The target was the addiction module toxin RelE, from an Alphaproteobacteria bacterium.

Target sequence: MFTVVENPYFIKKASKILTDEQRIELIDFISVNYNRGDTISGSGGVKKLRFAHQTGKGKSGASRVIYLVLDQKGCVHLIDIFEKNTKENLSDADKNAMKKLTEILKK

Starting nanobody, numbered sequentially: QVQLVESGGGLVQSGDSLRLSCTASGRTFGEFVMGWYRQAPGKRRELVADILIIRSTLYADSVKGRFTISRDNTKDTVYLQMNSLKPEDTAVYYCNAVHIITSVEYWGKGTQVTVSS

The two are predicted to dock like this:
């Protein structure tokens, strides 16, 4: 079980999509299932994972969670969250930005 | 230290558009969530929009659909495109930078936006 770290931006965005109970469910799920997400190619190891939930504060019963696993530190950084279908494809610029972000988080 | 310089404010008519810019100098721009806040006379400062380096955005409900935040990481600049302006949008608009790990915060001096009816 890994420690889940919520970055300040993630907290703000998740609060508009998930109830407090759903956020706790997500944290518990990720702490055990952090390896189930798909790695985003070209991102430096950032993963995406679909988290199914009942409709919370948003319009969707599912969210895409963007996170980074730091195996050597035993933690998972929750970076961002989207309602389903908000953004389907990442540009090369977005992937390069994620790579820079992973370098910052791995320090 | 990060220094933030806003520009683009002014006096406009209801229904007009304005584009605000904020240029950052100092530490690495990509480490920051960039954003715009506003404060009307006698009111608390409120979030208008935030944007992460991967261009994920968050908007206040009162501006959603009318305002667009964007960032140019090659120019260390964040923009706020404000369309369909209303008198209620009258405020001093502040650029904000929040470090994604430490939460250390930096503010610009602000730029005035005045929307007449």
């Amino acid at each position: 079980m890994f420690t889940v770290v919520e970055n300040p931006y993630f907290i703000k965005k998740a609060s508009k999509i998930l109830t407090d109970e759903q956020r706790i469910e997500l944290i518990d799920f990720i702490s055990v299932n952090y390896n189930r997400g798909d790695t985003i190619s070209g991102s430096g190891g950032v993963k995406k994972l679909r988290f199914a939930h009942q409709t919370g504060k948003g319009k969707s019963g599912a969210s895409r969670v963007i996170y980074l696993v730091l195996d050597q530190k035993g933690c998972v950084h929750l970076i961002d969250i989207f309602e389903k279908n908000t953004k389907e494809n990442l540009s090369d610029a977005d992937k390069n930005a994620m790579k820079k972000l992973t370098e910052i988080l791995k320090k | 230290q990060v220094q933030l310089v806003e520009s683009g404010g002014g006096l406009v008519q209801s229904g007009d558009s304005l584009r605000l810019s904020c240029t950052a100098s100092g530490r690495t721009f990509g480490e920051f969530v960039m954003g715009w806040y506003r404060q009307a006379p006698g009111k608390r400062r409120e979030l208008v929009a935030d944007i992460l380096i991967i261009r994920s955005t968050l908007y206040a409900d009162s501006v959603k659909g009318r305002f667009t935040i964007s960032r140019d990481n090659t120019k260390d600049t964040v923009y706020l495109q404000m369309n369909s302006l209303k008198p209620e949008d009258t405020a001093v608009y502040y650029c904000n930078a929040v470090h994604i790990i430490t939460s250390v915060e930096y503010w610009g001096k602000g730029t005035q936006v005045t929307v007449s009816s």

All structures and binding effects below, however plausible, were computed rather than measured.

## Variant 1

Judged against the starting binder, changing aspartate 50 to asparagine and threonine 57 to serine greatly diminished predicted binding. No reliable pose emerged. In CDR2, Asp50 had packed against target Tyr9 and formed a salt bridge with Lys12, while Thr57 had made a backbone hydrogen bond to Tyr9. Losing the negative charge was a plausible cause, though neither replacement was tested alone.

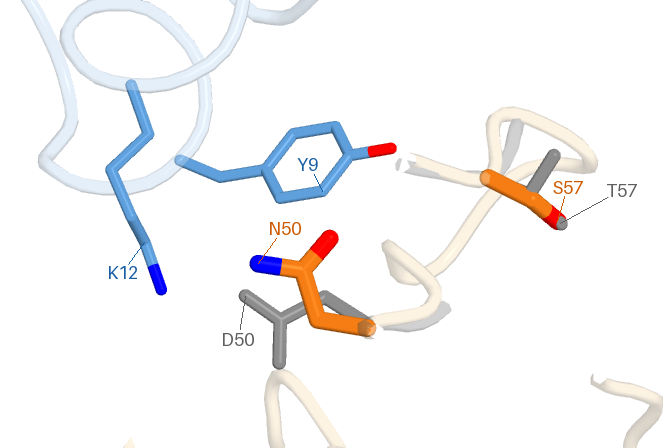
Aspartate 50 to asparagine and threonine 57 to serine on the parent pose, with old side chains gray, new ones orange, and target Tyr9 and Lys12 blue. Dashes in these pictures mark polar contacts in a single prediction; a bond that most other predictions lack is treated as absent in the text.

## Variant 2

According to the model, valine 33 to phenylalanine with serine 103 to isoleucine sharply decreased binding. Val33 in CDR1 had rested against target Tyr9, and Ser103 in CDR3 had grazed target Pro8. Both replacements added bulk and may have crowded this helix, but no dependable pose was available to show it.

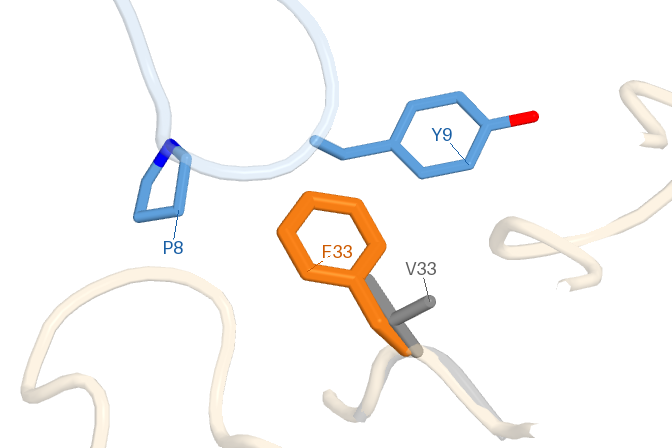
Valine 33 to phenylalanine on the parent pose, with target Pro8 and Tyr9.

## Variant 3

The variant combining aspartate 50 to tyrosine and isoleucine 101 to leucine was predicted to bind far worse. Its placement was uncertain. Ile101 in CDR3 had contacted target Ile104 and Leu105, and leucine kept its hydrophobic character. Tyrosine, like asparagine earlier, removed the charge facing target Lys12, again suggesting that the salt bridge mattered.

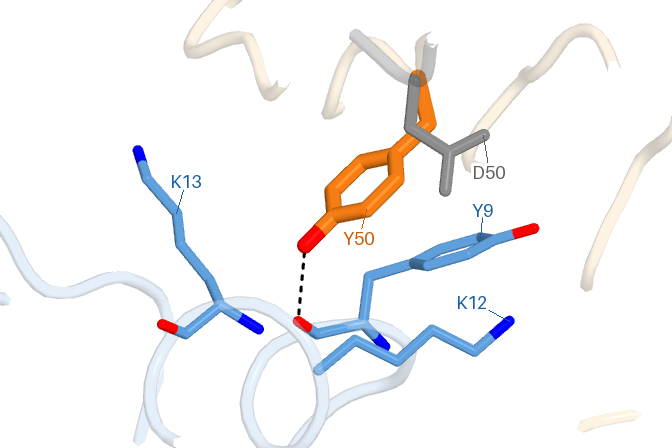
Aspartate 50 to tyrosine, with target Tyr9, Lys12 and Lys13.

## Variant 4

With isoleucine 54 to methionine and serine 56 to asparagine, the binder's modelled hold was much weaker. In CDR2, Ile54 had packed against target Ala97 and Met98. Ser56 had hydrogen-bonded to target Tyr9, Lys13 and Asp80 and lain against Phe82. No convincing pose formed, perhaps because that polar site had little room for a larger residue.

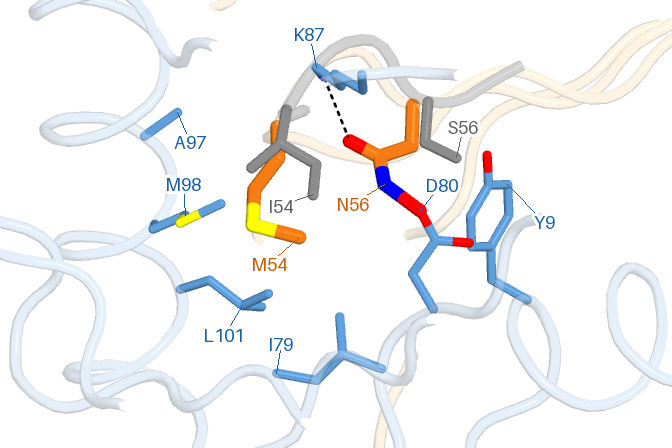
Isoleucine 54 to methionine and serine 56 to asparagine, with target residues including Tyr9, Asp80, Ala97 and Met98.

## Variant 5

When serine 56 to glutamine and isoleucine 100 to glycine entered the binder, predicted affinity fell steeply. Glutamine lengthened the side chain at the serine's polar site, while glycine removed the CDR3 side chain that had covered target Leu101 and Ile104. Either could have explained the absence of a trustworthy pose.

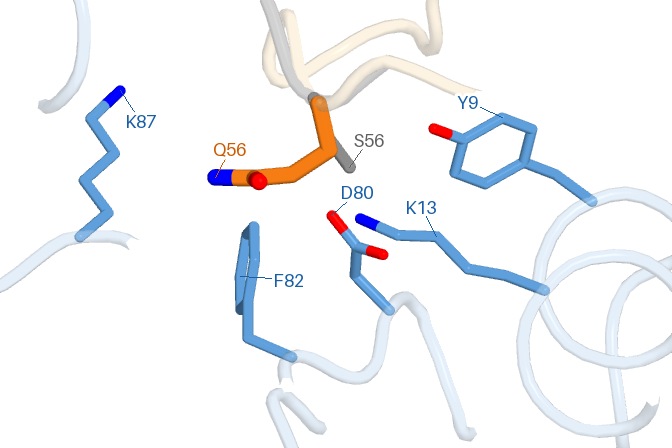
Serine 56 to glutamine on the parent pose, with target residues including Tyr9, Lys13, Asp80 and Phe82.

## Variant 6

Judged against the parent sequence, tyrosine 59 to leucine improved predicted binding. This CDR2 position only brushed target Lys16 before and after, so the contacts did not explain the gain. The variant became the parent sequence.

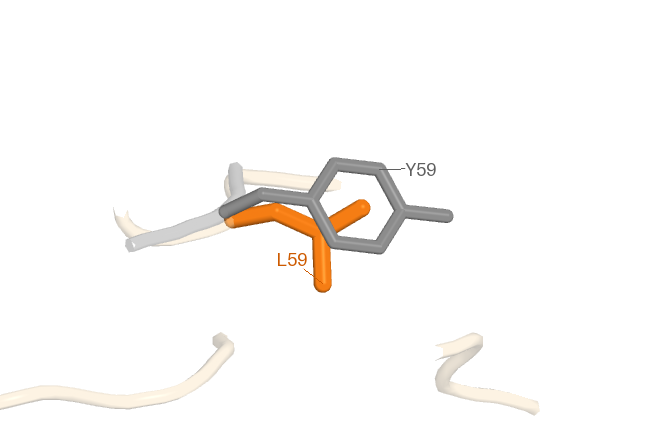
Tyrosine 59 to leucine, with no target residue close enough to draw.

## Variant 7

According to the model, valine 33 to isoleucine with isoleucine 101 to threonine increased binding. Ile33 kept the contact with target Tyr9 and also reached Pro8, a modest extension of the hydrophobic surface. Thr101 gave up packing against target Ile104 and Leu105, merely skimming the latter, while binder Leu52 gained contact with target Asp80. The effects could not be separated, and both replacements were carried forward.

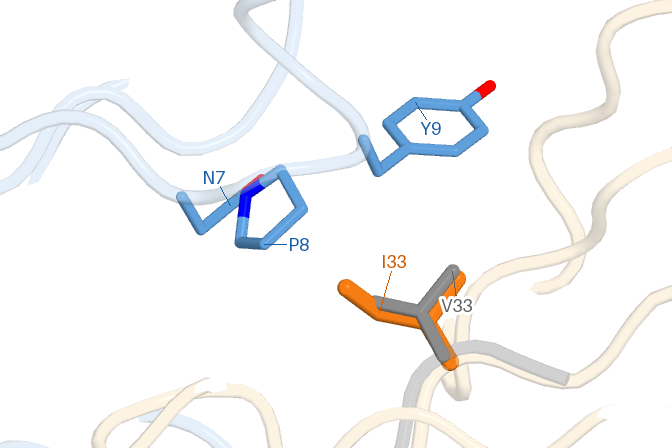
Valine 33 to isoleucine, with target Asn7, Pro8 and Tyr9.

## Variant 8

The glycine 30 to isoleucine variant brought no clear gain or loss in predicted binding. In CDR1, glycine had scarcely reached target Ile104, whereas isoleucine packed against it. That added hydrophobic contact was apparently insufficient alone, and the parent sequence stayed.

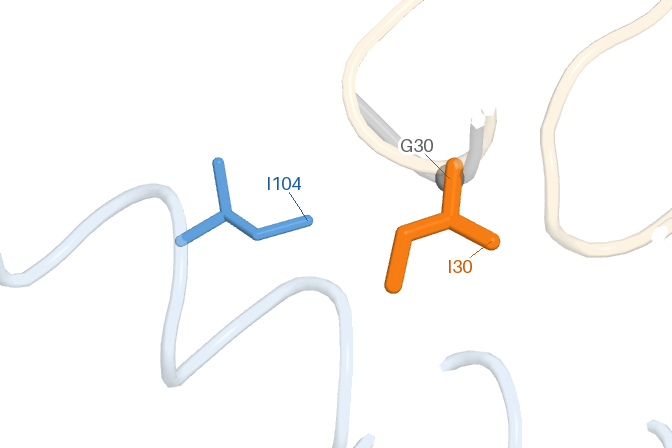
Glycine 30 to isoleucine, with target Ile104.

## Variant 9

With isoleucine 54 to tryptophan and leucine 59 to tyrosine, the binder's computed hold was weaker. Trp54 kept target Ala97 and Met98, added Ile79, Asp94 and Leu101, and hydrogen-bonded to Asp80. Tyr59 remained peripheral. Elsewhere, the salt bridge from binder Asp61 to target Lys16 disappeared, as did packing of binder Val98 against target Pro8. Those losses, or undoing the earlier gain at position 59, may have outweighed the ring's contacts, and the pair was dropped.

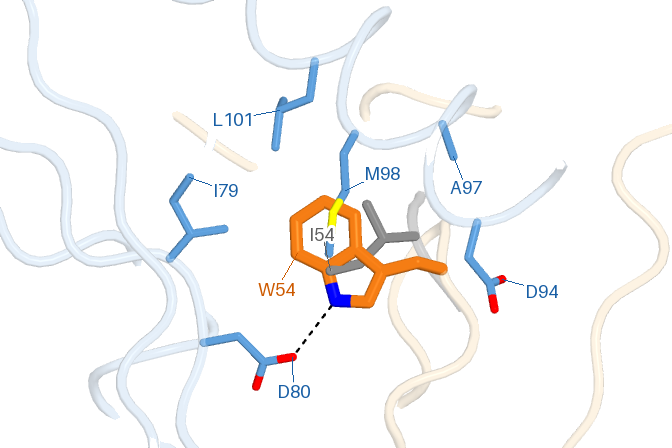
Isoleucine 54 to tryptophan, with target Ile79, Asp80, Asp94, Ala97, Met98 and Leu101.

## Variant 10

When serine 56 to valine and valine 98 to methionine were introduced, predicted affinity fell sharply. No credible pose remained. Valine lacked the hydroxyl suited to target Tyr9, Lys13 and Asp80, and methionine lengthened a CDR3 side chain already touching target Pro8. Every replacement of Ser56 had accompanied a large loss, though always alongside another change.

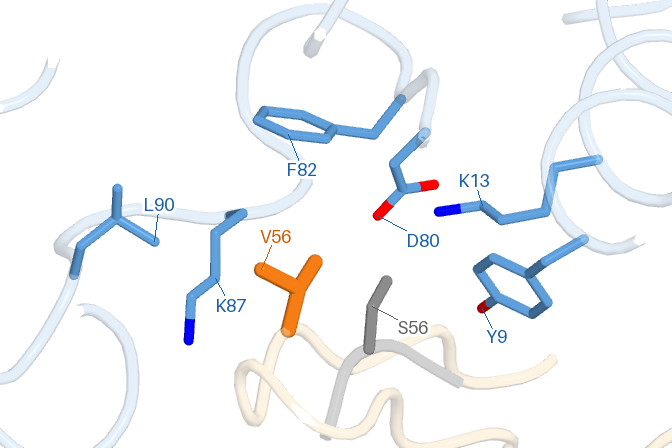
Serine 56 to valine, with target residues including Tyr9, Lys13, Asp80 and Phe82.

## Variant 11

Judged against the parent sequence, arginine 55 to histidine made little difference to predicted binding. The CDR2 arginine had formed a salt bridge with target Asp94, which the shorter, mostly neutral histidine hardly reached. That bridge therefore seemed dispensable, although Arg55 was retained.

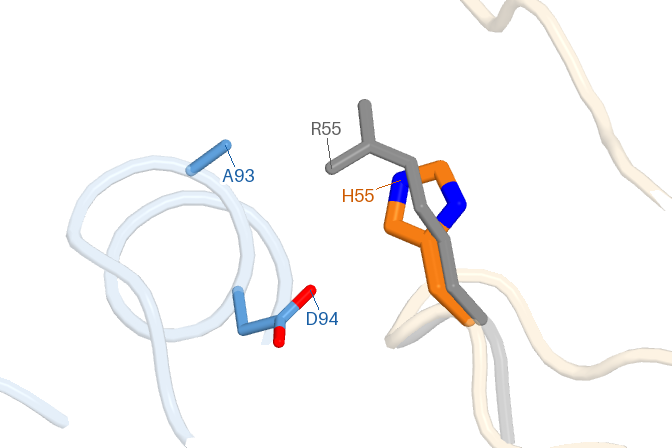
Arginine 55 to histidine, with target Ala93 and Asp94.

## Variant 12

According to the model, glycine 30 to isoleucine with isoleucine 54 to tryptophan increased binding. Ile30 packed against target Lys100 and Ile104, while Trp54 spread across Ile79, Asp94, Met98 and Leu101, a largely hydrophobic patch suited to a broad ring. Binder Ile100 gained a backbone hydrogen bond to target Asn7, although binder Ser56 lost its bonds to Tyr9.

Ile30 alone had been neutral, and Trp54 with Tyr59 unfavorable, so the tryptophan's value apparently depended on the accompanying residues. Both replacements joined the parent sequence.

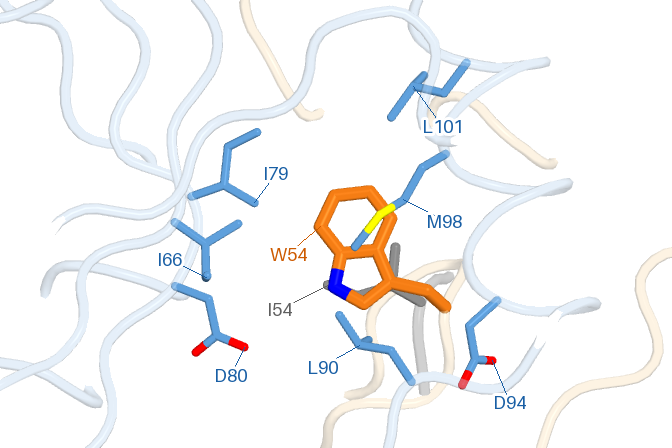
Isoleucine 54 to tryptophan, with target residues including Ile79, Asp94, Met98 and Leu101.

## Variant 13

The variant with threonine 28 to histidine and leucine 59 to tyrosine was predicted to bind about equally well. In CDR1, His28 packed against target Ile104, which threonine had only grazed, and position 59 still barely met target Lys16. The effects may have cancelled, or Leu59 may have mattered less in this background. Neither replacement was kept.

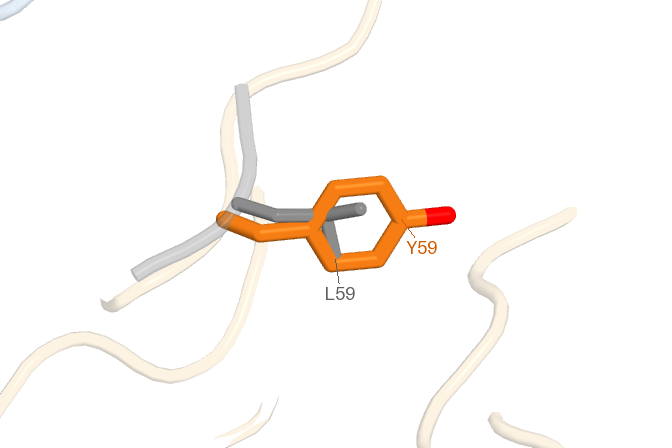
Leucine 59 to tyrosine, with no target residue near enough to show.

## Variant 14

With leucine 52 to tyrosine and threonine 101 to isoleucine, the binder's modelled hold was far weaker. Tyr52 in CDR2 kept target Tyr9 and Ile79 but lost Asp80. Ile101 touched target Ile104 and Leu105, where threonine had by then contacted His77 and Leu105. Binder Ile30, Ile33 and Asp50 also lost packing, suggesting that the added bulk disturbed the surrounding fit.

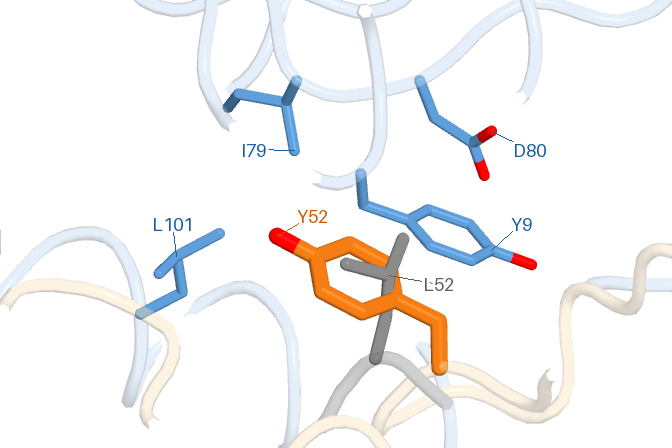
Leucine 52 to tyrosine, with target Tyr9, Ile79, Asp80 and Leu101.

## Variant 15

When isoleucine 33 to threonine and isoleucine 100 to asparagine were introduced, predicted affinity fell greatly. Thr33 kept target Tyr9 but lost Asn7. Asn100 kept target Leu101 but lost Ile79 and the backbone bond to Asn7. Polar side chains probably suited these largely nonpolar surfaces poorly, though their separate costs were unknown.

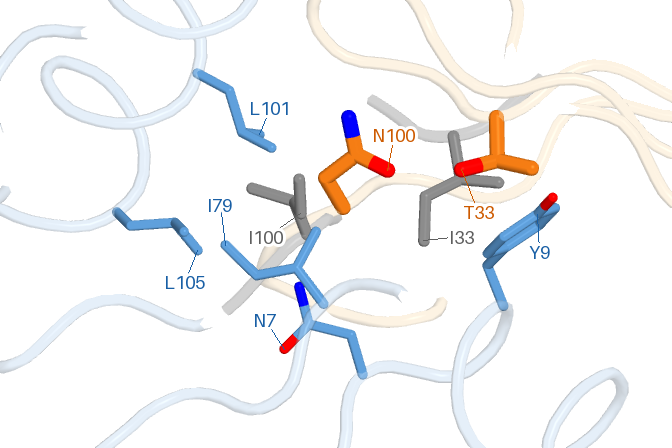
Isoleucine 100 to asparagine and isoleucine 33 to threonine, with target residues including Asn7, Tyr9, Ile79 and Leu101.

## Variant 16

Judged against the parent sequence, tryptophan 54 to proline diminished predicted binding. Proline lost the packing against target Ile79, Met98 and Leu101 and only skimmed Asp94, and the pose shifted. Its small ring probably left the patch uncovered and may also have constrained the loop.

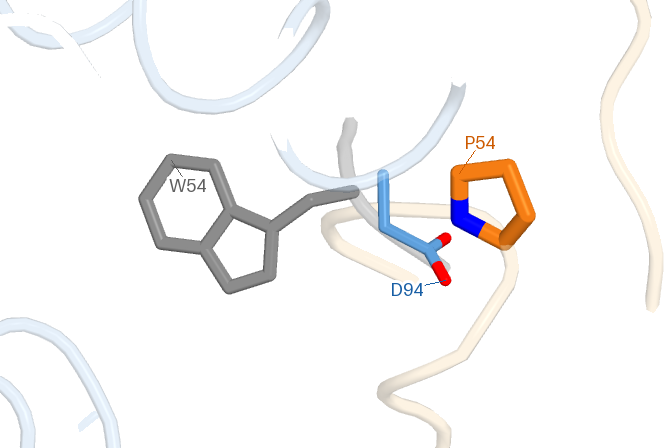
Tryptophan 54 to proline, with the old binder laid onto the new pose beside target Asp94.

## What the predictions favored

Variant 12 was the best design, predicted to bind far better than the start. It carried Ile30, Ile33, Trp54, Leu59 and Thr101.

Final sequence: QVQLVESGGGLVQSGDSLRLSCTASGRTFIEFIMGWYRQAPGKRRELVADILIWRSTLLADSVKGRFTISRDNTKDTVYLQMNSLKPEDTAVYYCNAVHITTSVEYWGKGTQVTVSS

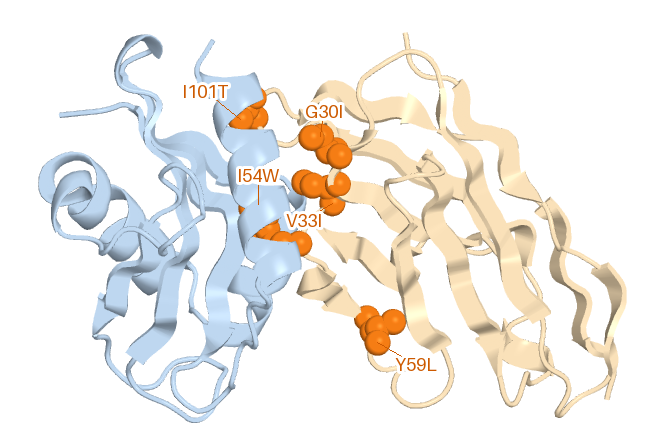
The final complex, with the target pale blue, the binder pale orange, and side chains differing from the start as orange spheres.

The predictions favored hydrophobic coverage of target Ile79, Met98, Leu101 and Ile104, supplied together by binder Trp54, Ile100 and Ile30. Around target Tyr9, they favored medium aliphatic side chains at binder positions 33 and 52. The preferred polar partners were a negative Asp50 opposite target Lys12 and a small Ser56 hydrogen-bonding to target Asp80. Thr101 was accommodated beside target His77 and Leu105, Leu59 helped for unexplained reasons, and the charge at binder position 55 appeared optional.

The changes to avoid, inferred mostly from paired replacements, were aromatic rings at binder positions 33 and 52, neutralizing Asp50, enlarging Ser56, glycine or a polar residue at 100, and proline at 54. Added contacts alone did not guarantee better predicted binding.